Side-chain edits in a minibinder against TrmB

The target is the sugar-specific transcriptional regulator TrmB from Halobacteria, possibly a single domain of it: MDEETRAVLEEMPPSAKLVYKTLEYEGPLTQGELATESLLPSRTVRYALTTLTEEGVIEERLHIQDARKRLYSLSSEEHATADSDIAVDEPS

The starting binder is an 88-residue minibinder: SNPYLEKMEARTRERAKEDPTLRRFLKKAKKVRKYLERVLGEELGLSPEEVDDVVYEVFMAGLADVLVLGVDPDEAFDKIAEEQIEAQ

Predicted starting complex, target first:
Amino acid sequence: MDEETRAVLEEMPPSAKLVYKTLEYEGPLTQGELATESLLPSRTVRYALTTLTEEGVIEERLHIQDARKRLYSLSSEEHATADSDIAVDEPS
Amino acid sequence: SNPYLEKMEARTRERAKEDPTLRRFLKKAKKVRKYLERVLGEELGLSPEEVDDVVYEVFMAGLADVLVLGVDPDEAFDKIAEEQIEAQ
């Protein structure tokens, strides 16, 4: 985690920090999967995802198998994009 | 009790088997929990459910600081516990 991202996370609620960390270890994930993996209530995860997305530290994409769902992953130049393209890309 | 606290504690205990930092965190968290139960429950008269909710928030905040920010477990609770008590 770079220093700019760390500085952003320092100012965030604990739940947002844990959601970010869960994506670091387990991502990409949907909101429902995040609630399960982070052990947080669904509404808490939803608020955390909004904040994290607004700060640009995570990315939101359409879910490959269900376009009504969003898939979340860490922002990174190459790695998150490449992993999304390979593992969770939307080839519909 | 708060089921999210129970789940988070259980997973943290499992991970602490291989992570000395999390073992130190859990030792400190146990002491902080006892402190919060005394201040919030006995002195301020909060219900057991209200106390468990605060304990959950404090545990989660300390865990996030340790895991995400690399805060020393012995320092993880200093500001967090005081802020939660003042918010009551």
């Amino acid at each position: 985690m770079d220093e700019e991202t760390r500085a952003v996370l320092e100012e965030m609620p604990p739940s947002a920090k844990l959601v970010y960390k869960t994506l670091e270890y387990e991502g990409p994930l949907t909101q429902g999967e995040l609630a399960t993996e982070s052990l947080l209530p669904s509404r808490t995860v939803r608020y955390a995802l909004t904040t994290l997305t607004e700060e640009g530290v995570i990315e939101e994409r359409l879910h490959i198998q269900d376009a009504r769902k969003r898939l979340y992953s860490l922002s990174s130049e190459e790695h998150a994009t490449a992993d999304s393209d390979i593992a969770v890309d939307e080839p519909s | 009790s708060n089921p999210y606290l129970e789940k988070m504690e259980a997973r943290t205990r499992e991970r602490a088997k291989e992570d000395p930092t999390l073992r130190r965190f859990l030792k400190k968290a146990k002491k902080v929990r006892k402190y919060l139960e005394r201040v919030l429950g006995e002195e301020l008269g909060l219900s057991p459910e209200e106390v468990d909710d605060v304990v959950y928030e404090v545990f989660m905040a300390g865990l996030a600081d340790v895991l995400v920010l690399g805060v020393d477990p012995d320092e993880a609770f200093d500001k967090i516990a005081e802020e939660q008590i003042e918010a009551q």

The site on TrmB combines helical residues, including R6, L9, E10, P14, K17, L18, K21 and E37, with a hydrophobic loop stretch of L39, L40 and P41. At the start, helix 1 of the binder meets this loop through Y4, K7 and R11, while its M8 touches target L18. Binder helix 3 lies against the target between R6 and K21, using M60, A61, A64, D65, L67, V68 and L69.

Each trial edits the running best, the best binder found up to that point. All structures and outcomes here are computed predictions about the interface, not measurements.

Trial 1 assesses the M60L and D74E variant, and its predicted binding is stronger than that of the starting design. On binder helix 3, M60 rests against target S15 and L18, whereas the new leucine meets target L40. Position 74, on helix 4, has no lasting contact with TrmB in either form. Elsewhere, binder Y4 and K7 lose touch with target L39, and binder V68 with target L9. Leucine may suit the hydrophobic loop better than the more flexible methionine, but neither edit is tested alone. Both are carried forward.

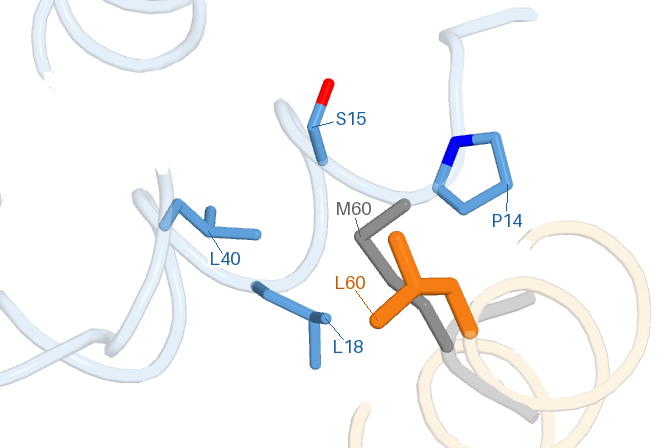
Binder edit M60L, with the old side chain in gray, the new one in orange and target P14, S15, L18 and L40 in blue. Only one of the repeated predictions is pictured each time, with dashes for its possible hydrogen bonds; the text goes by what most predictions agree on, which may be fewer bonds.

In trial 2, the predicted binding verdict for R11L is much worsened. Arginine on binder helix 1 donates a hydrogen bond to the backbone of target E37 and lies against target L39. With leucine, the binder has no reliable placement on the target. Leucine is shorter and has no side-chain donor, which suggests that hydrophobic contact alone is not enough here. The binder keeps R11.

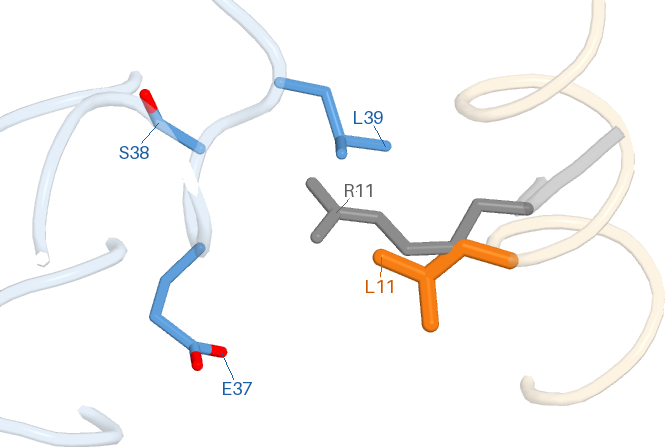
Binder edit R11L beside target E37, S38 and L39.

Trial 3 makes the edit E82K, and the predicted outcome for binding is an improvement. This position on binder helix 4 makes no persistent contact with the target as either glutamate or lysine, so contacts do not explain the gain. The target sequence is acidic overall, and replacing a negative charge with a positive one might help at a distance. E82K joins the running best.

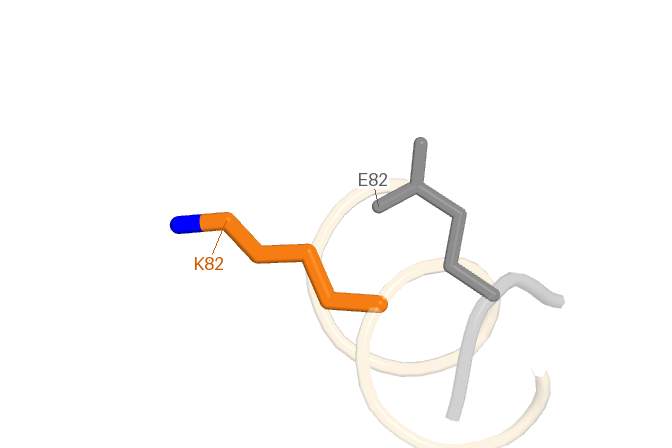
Binder edit E82K, with no target residue near enough to be drawn.

In trial 4, the predicted affinity of the Y4H variant comes out far behind that of the running best. Tyrosine near the start of binder helix 1 covers target L40 and P41, while histidine touches only P41. Aromatic rings often sit well against proline, but the smaller, more polar ring seems unable to cover the neighboring leucine too. The edit is dropped.

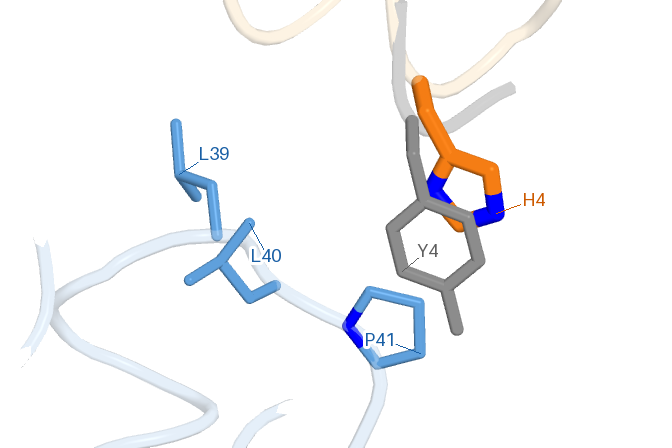
Binder edit Y4H with target L39, L40 and P41.

Trial 5 assesses R11Y together with A64L, and modelled binding is far weaker than that of the running best. Before the edits, binder R11 bonds to the target E37 backbone, and binder A64 on helix 3 nestles among target P14, K17 and L18. Afterward, no dependable bound arrangement emerges. Losing the arginine and crowding the alanine's space are both plausible causes, and this trial cannot separate them. Neither edit is kept.

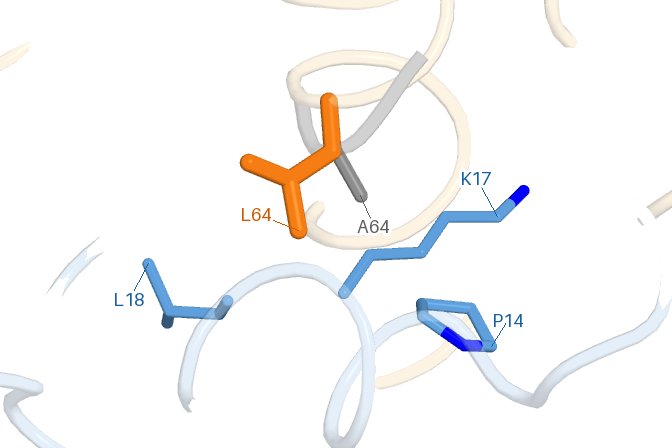
Binder edit A64L among target P14, K17 and L18.

For Y4K in trial 6, the computed verdict is that binding worsens sharply. The binder's tyrosine lies over target L40 and P41, but the lysine variant cannot be placed on TrmB with confidence. A flexible chain ending in a charge is probably a poor substitute for a broad ring on this nonpolar patch. Y4 stays in the binder.

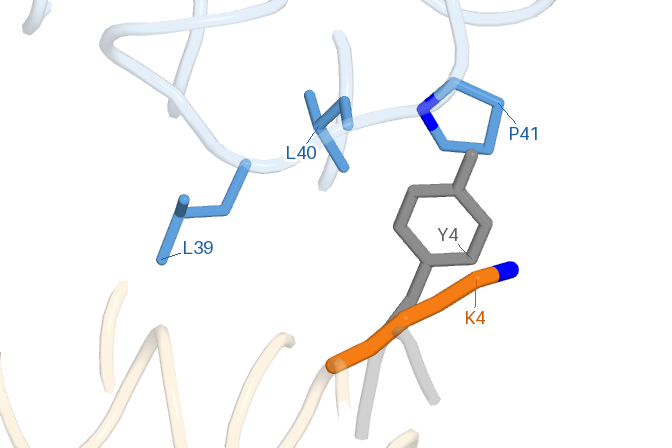
Binder edit Y4K next to target L39, L40 and P41.

Trial 7 brings the edit A61S, and the expected outcome for binding is essentially no change. Alanine on binder helix 3 touches target P14, and serine does the same. The position appears to have room for a small hydroxyl group without gaining anything from it. The running best retains A61.

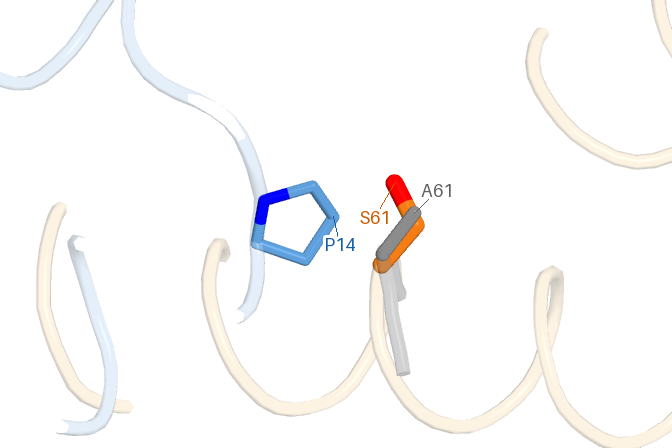
Binder edit A61S beside target P14.

In trial 8, the modelled affinity of the L69W variant falls far behind that of the running best. On binder helix 3, L69 fits against target R6, E10 and K17, and its backbone forms a hydrogen bond with R6. Although these target residues are charged, the carbon portions of their side chains offer a surface for hydrophobic packing. The tryptophan variant yields no trustworthy complex, perhaps because its fused rings are too bulky for that surface. It is set aside.

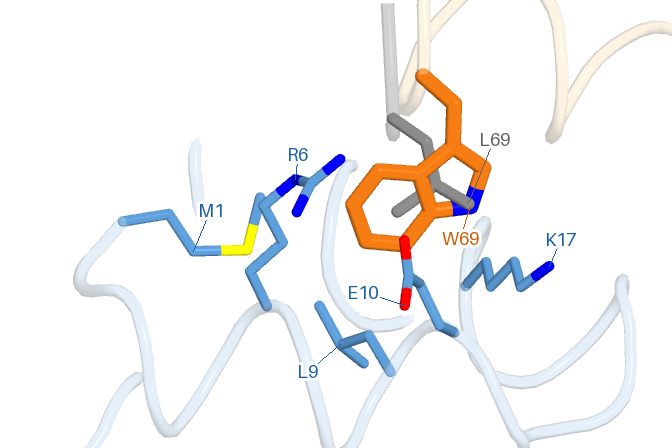
Binder edit L69W with target M1, R6, L9, E10 and K17.

Trial 9 assesses A64V, whose predicted binding is much weaker than that of the running best. The methyl group of binder A64 sits among target P14, K17 and L18, and with valine the binder's position becomes uncertain. This single edit suggests that helix 3 approaches the target too closely for a larger, branched side chain, which also fits the earlier variant containing A64L. The alanine stays.

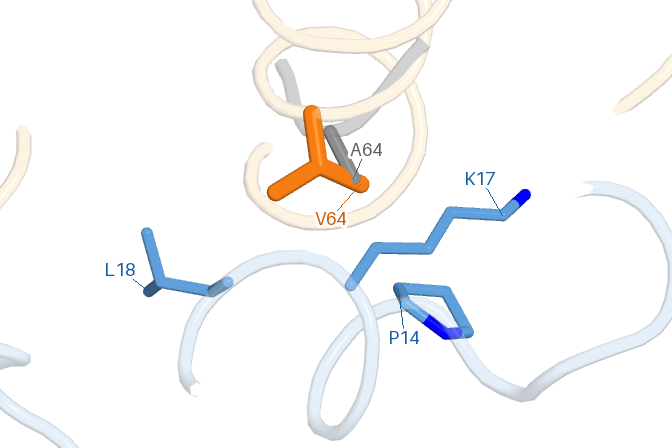
Binder edit A64V among target P14, K17 and L18.

In trial 10, the predicted verdict on Y4L with V68Q is greatly worsened binding. In the running best, binder Y4 covers target L40 and P41, and binder V68 on helix 3 leans on target K17 and K21. The variant has no convincing bound position. One edit removes an aromatic ring and the other puts a polar amide where valine meets the lysines, so either or both could be responsible. Both are discarded.

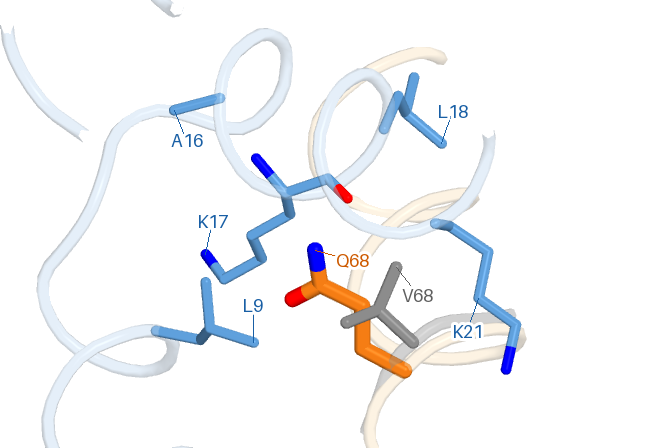
Binder edit V68Q, with the variant laid onto the earlier design's pose, near target L9, A16, K17, L18 and K21.

Trial 11 changes the binder by R11H, and the computed outcome is a large decline in binding. Histidine preserves the contact with target L39 but loses the hydrogen bond to the target E37 backbone. Taken with R11L, this suggests that the position depends on arginine's reach, which lets it lie along the leucine and still deliver a donor to the backbone. The edit is not kept.

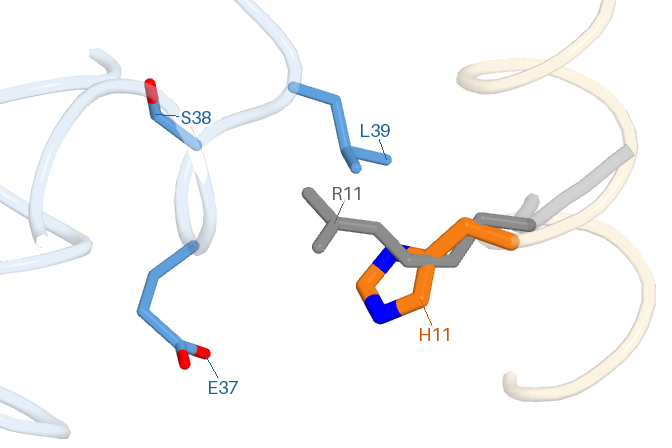
Binder edit R11H alongside target E37, S38 and L39.

In trial 12, the expected affinity of the Y4Q and L69M variant comes out far behind that of the running best. Binder Q4 touches target P41 but no longer L40, as happens with histidine. Binder M69 preserves the leucine's contacts, including the backbone hydrogen bond, and adds target L9. The contacts make position 4 the likelier cause, although the effect of L69M alone is unknown. Neither edit goes forward.

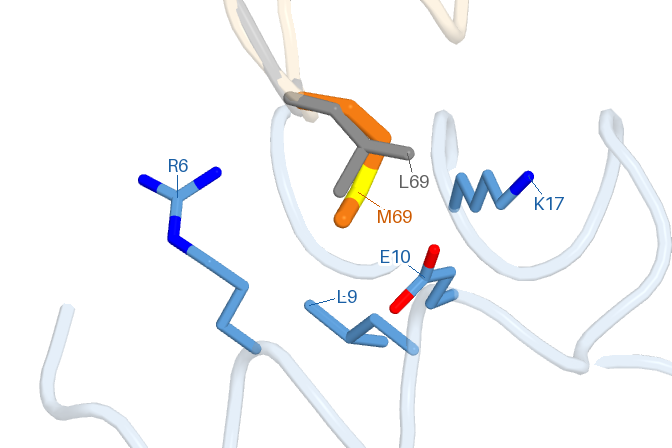
Binder edit L69M with target R6, L9, E10 and K17.

Trial 13 assesses L69V, and its computed binding is far weaker than that of the running best. Valine still meets target E10 and K17, but both the packing against target R6 and the backbone hydrogen bond to it disappear. Valine is shorter than leucine and branches closer to the backbone, so it probably cannot span this patch. The binder retains L69.

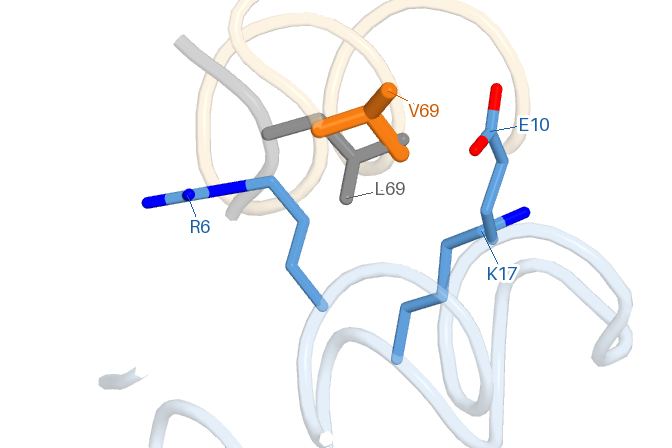
Binder edit L69V beside target R6, E10 and K17.

For L67F in trial 14, the modelled binding verdict is much worsened. On binder helix 3, L67 forms a hydrogen bond to target K21 through its backbone. Phenylalanine instead rests against target K21 and Y25, and binder V68 gains a contact with target L18, but the hydrogen bond is gone. The ring may shift how the helix sits, at a cost that the added packing does not repay. The edit is dropped.

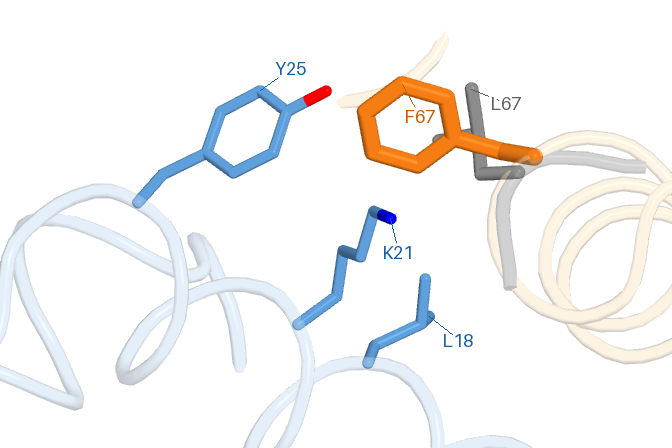
Binder edit L67F near target L18, K21 and Y25.

Trial 15 introduces R11E and L69Y, and the predicted outcome is a steep decline in binding. Binder R11 normally engages target E37 and L39, and binder L69 engages target R6, E10 and K17, but the variant cannot be reliably positioned. Glutamate cannot replace arginine as a donor and would bring negative charge near target E37, while tyrosine adds bulk and a hydroxyl at the other end of the site. Their separate effects are unresolved, and neither is kept.

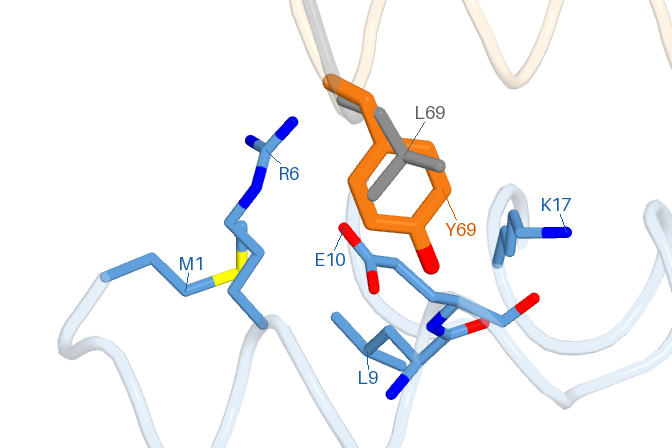
Binder edit L69Y, with the variant laid onto the earlier design's pose, near target M1, R6, L9, E10 and K17.

In trial 16, the predicted affinity of the L44K variant comes out ahead of that of the running best. Position 44 lies on binder helix 2, and neither residue there is in sustained contact with TrmB, so the interface offers no direct explanation. Like E82K, the edit makes the binder more positive, which may suit the acidic target. L44K is carried forward.

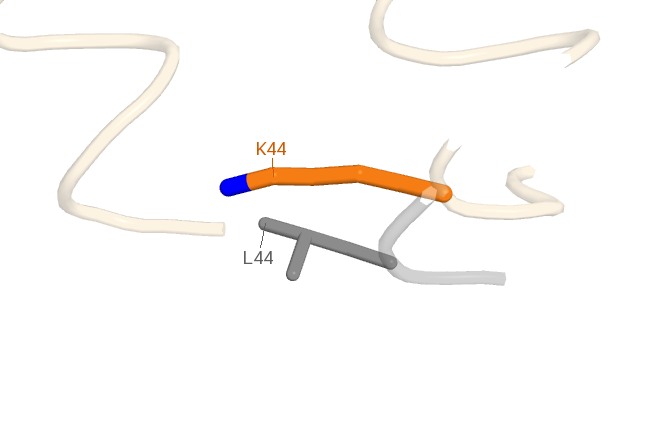
Binder edit L44K, with no target residue close enough to appear.

Trial 17 assesses L69F, and its modelled binding is about on par with that of the running best. Phenylalanine keeps the packing against target R6, E10 and K17 and extends to target M1 and L9, while the backbone hydrogen bond to R6 is lost. The wider packing may offset that loss, and the site appears to accommodate a plain phenyl ring better than tryptophan's larger one. With no clear gain, the binder keeps L69.

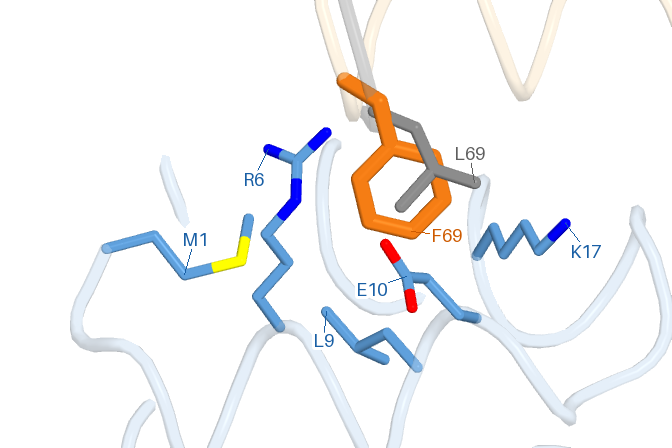
Binder edit L69F with target M1, R6, L9, E10 and K17.

The best design overall carries L44K, M60L, D74E and E82K: SNPYLEKMEARTRERAKEDPTLRRFLKKAKKVRKYLERVLGEEKGLSPEEVDDVVYEVFLAGLADVLVLGVDPEEAFDKIAKEQIEAQ

Its predicted binding is far stronger than that of the starting design, and its interface is modelled with confidence. Of the edited residues, only L60 is in steady contact with the target.

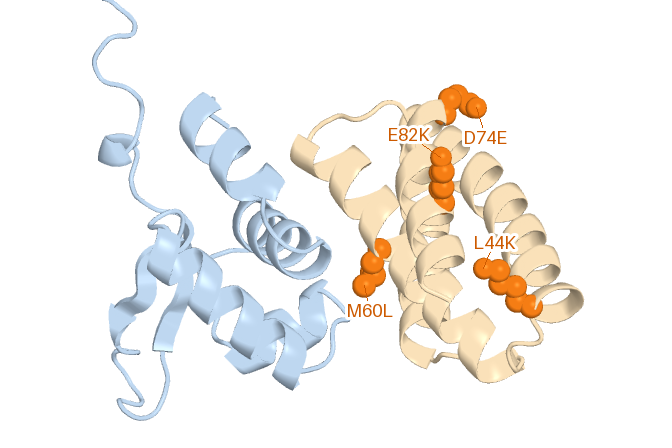
The whole final complex, with the target in pale blue, the binder in pale orange and the side chains that differ from the start as orange spheres.

The predictions favor a binder that covers the target's hydrophobic loop while holding helix 3 close to target P14, K17 and L18. On binder helix 1, that means tyrosine at position 4 across target L40 and P41, and arginine at 11 to lie along target L39 and bond to the target E37 backbone. Binder M8 also meets target L39 in the final design. Leucine at binder position 60 adds contact with target L40, though its benefit is seen only together with D74E.

Further along binder helix 3, the predictions favor a small residue at 61, either alanine or serine, and alanine at 64. They favor leucine at 67, with its backbone bonded to target K21, and leucine or phenylalanine at 69 to span target R6, E10 and K17. Binder D65 forms a salt bridge with target K17, and binder V68 rests on target K17 and K21, but neither is edited on its own. Away from the interface, lysines at binder positions 44 and 82 are favored, possibly for their charge.

The binder edits to avoid, by these predictions, are histidine or lysine at 4, shorter replacements for arginine at 11, added bulk at 64, phenylalanine at 67, and a side chain as short as valine or as large as tryptophan at 69.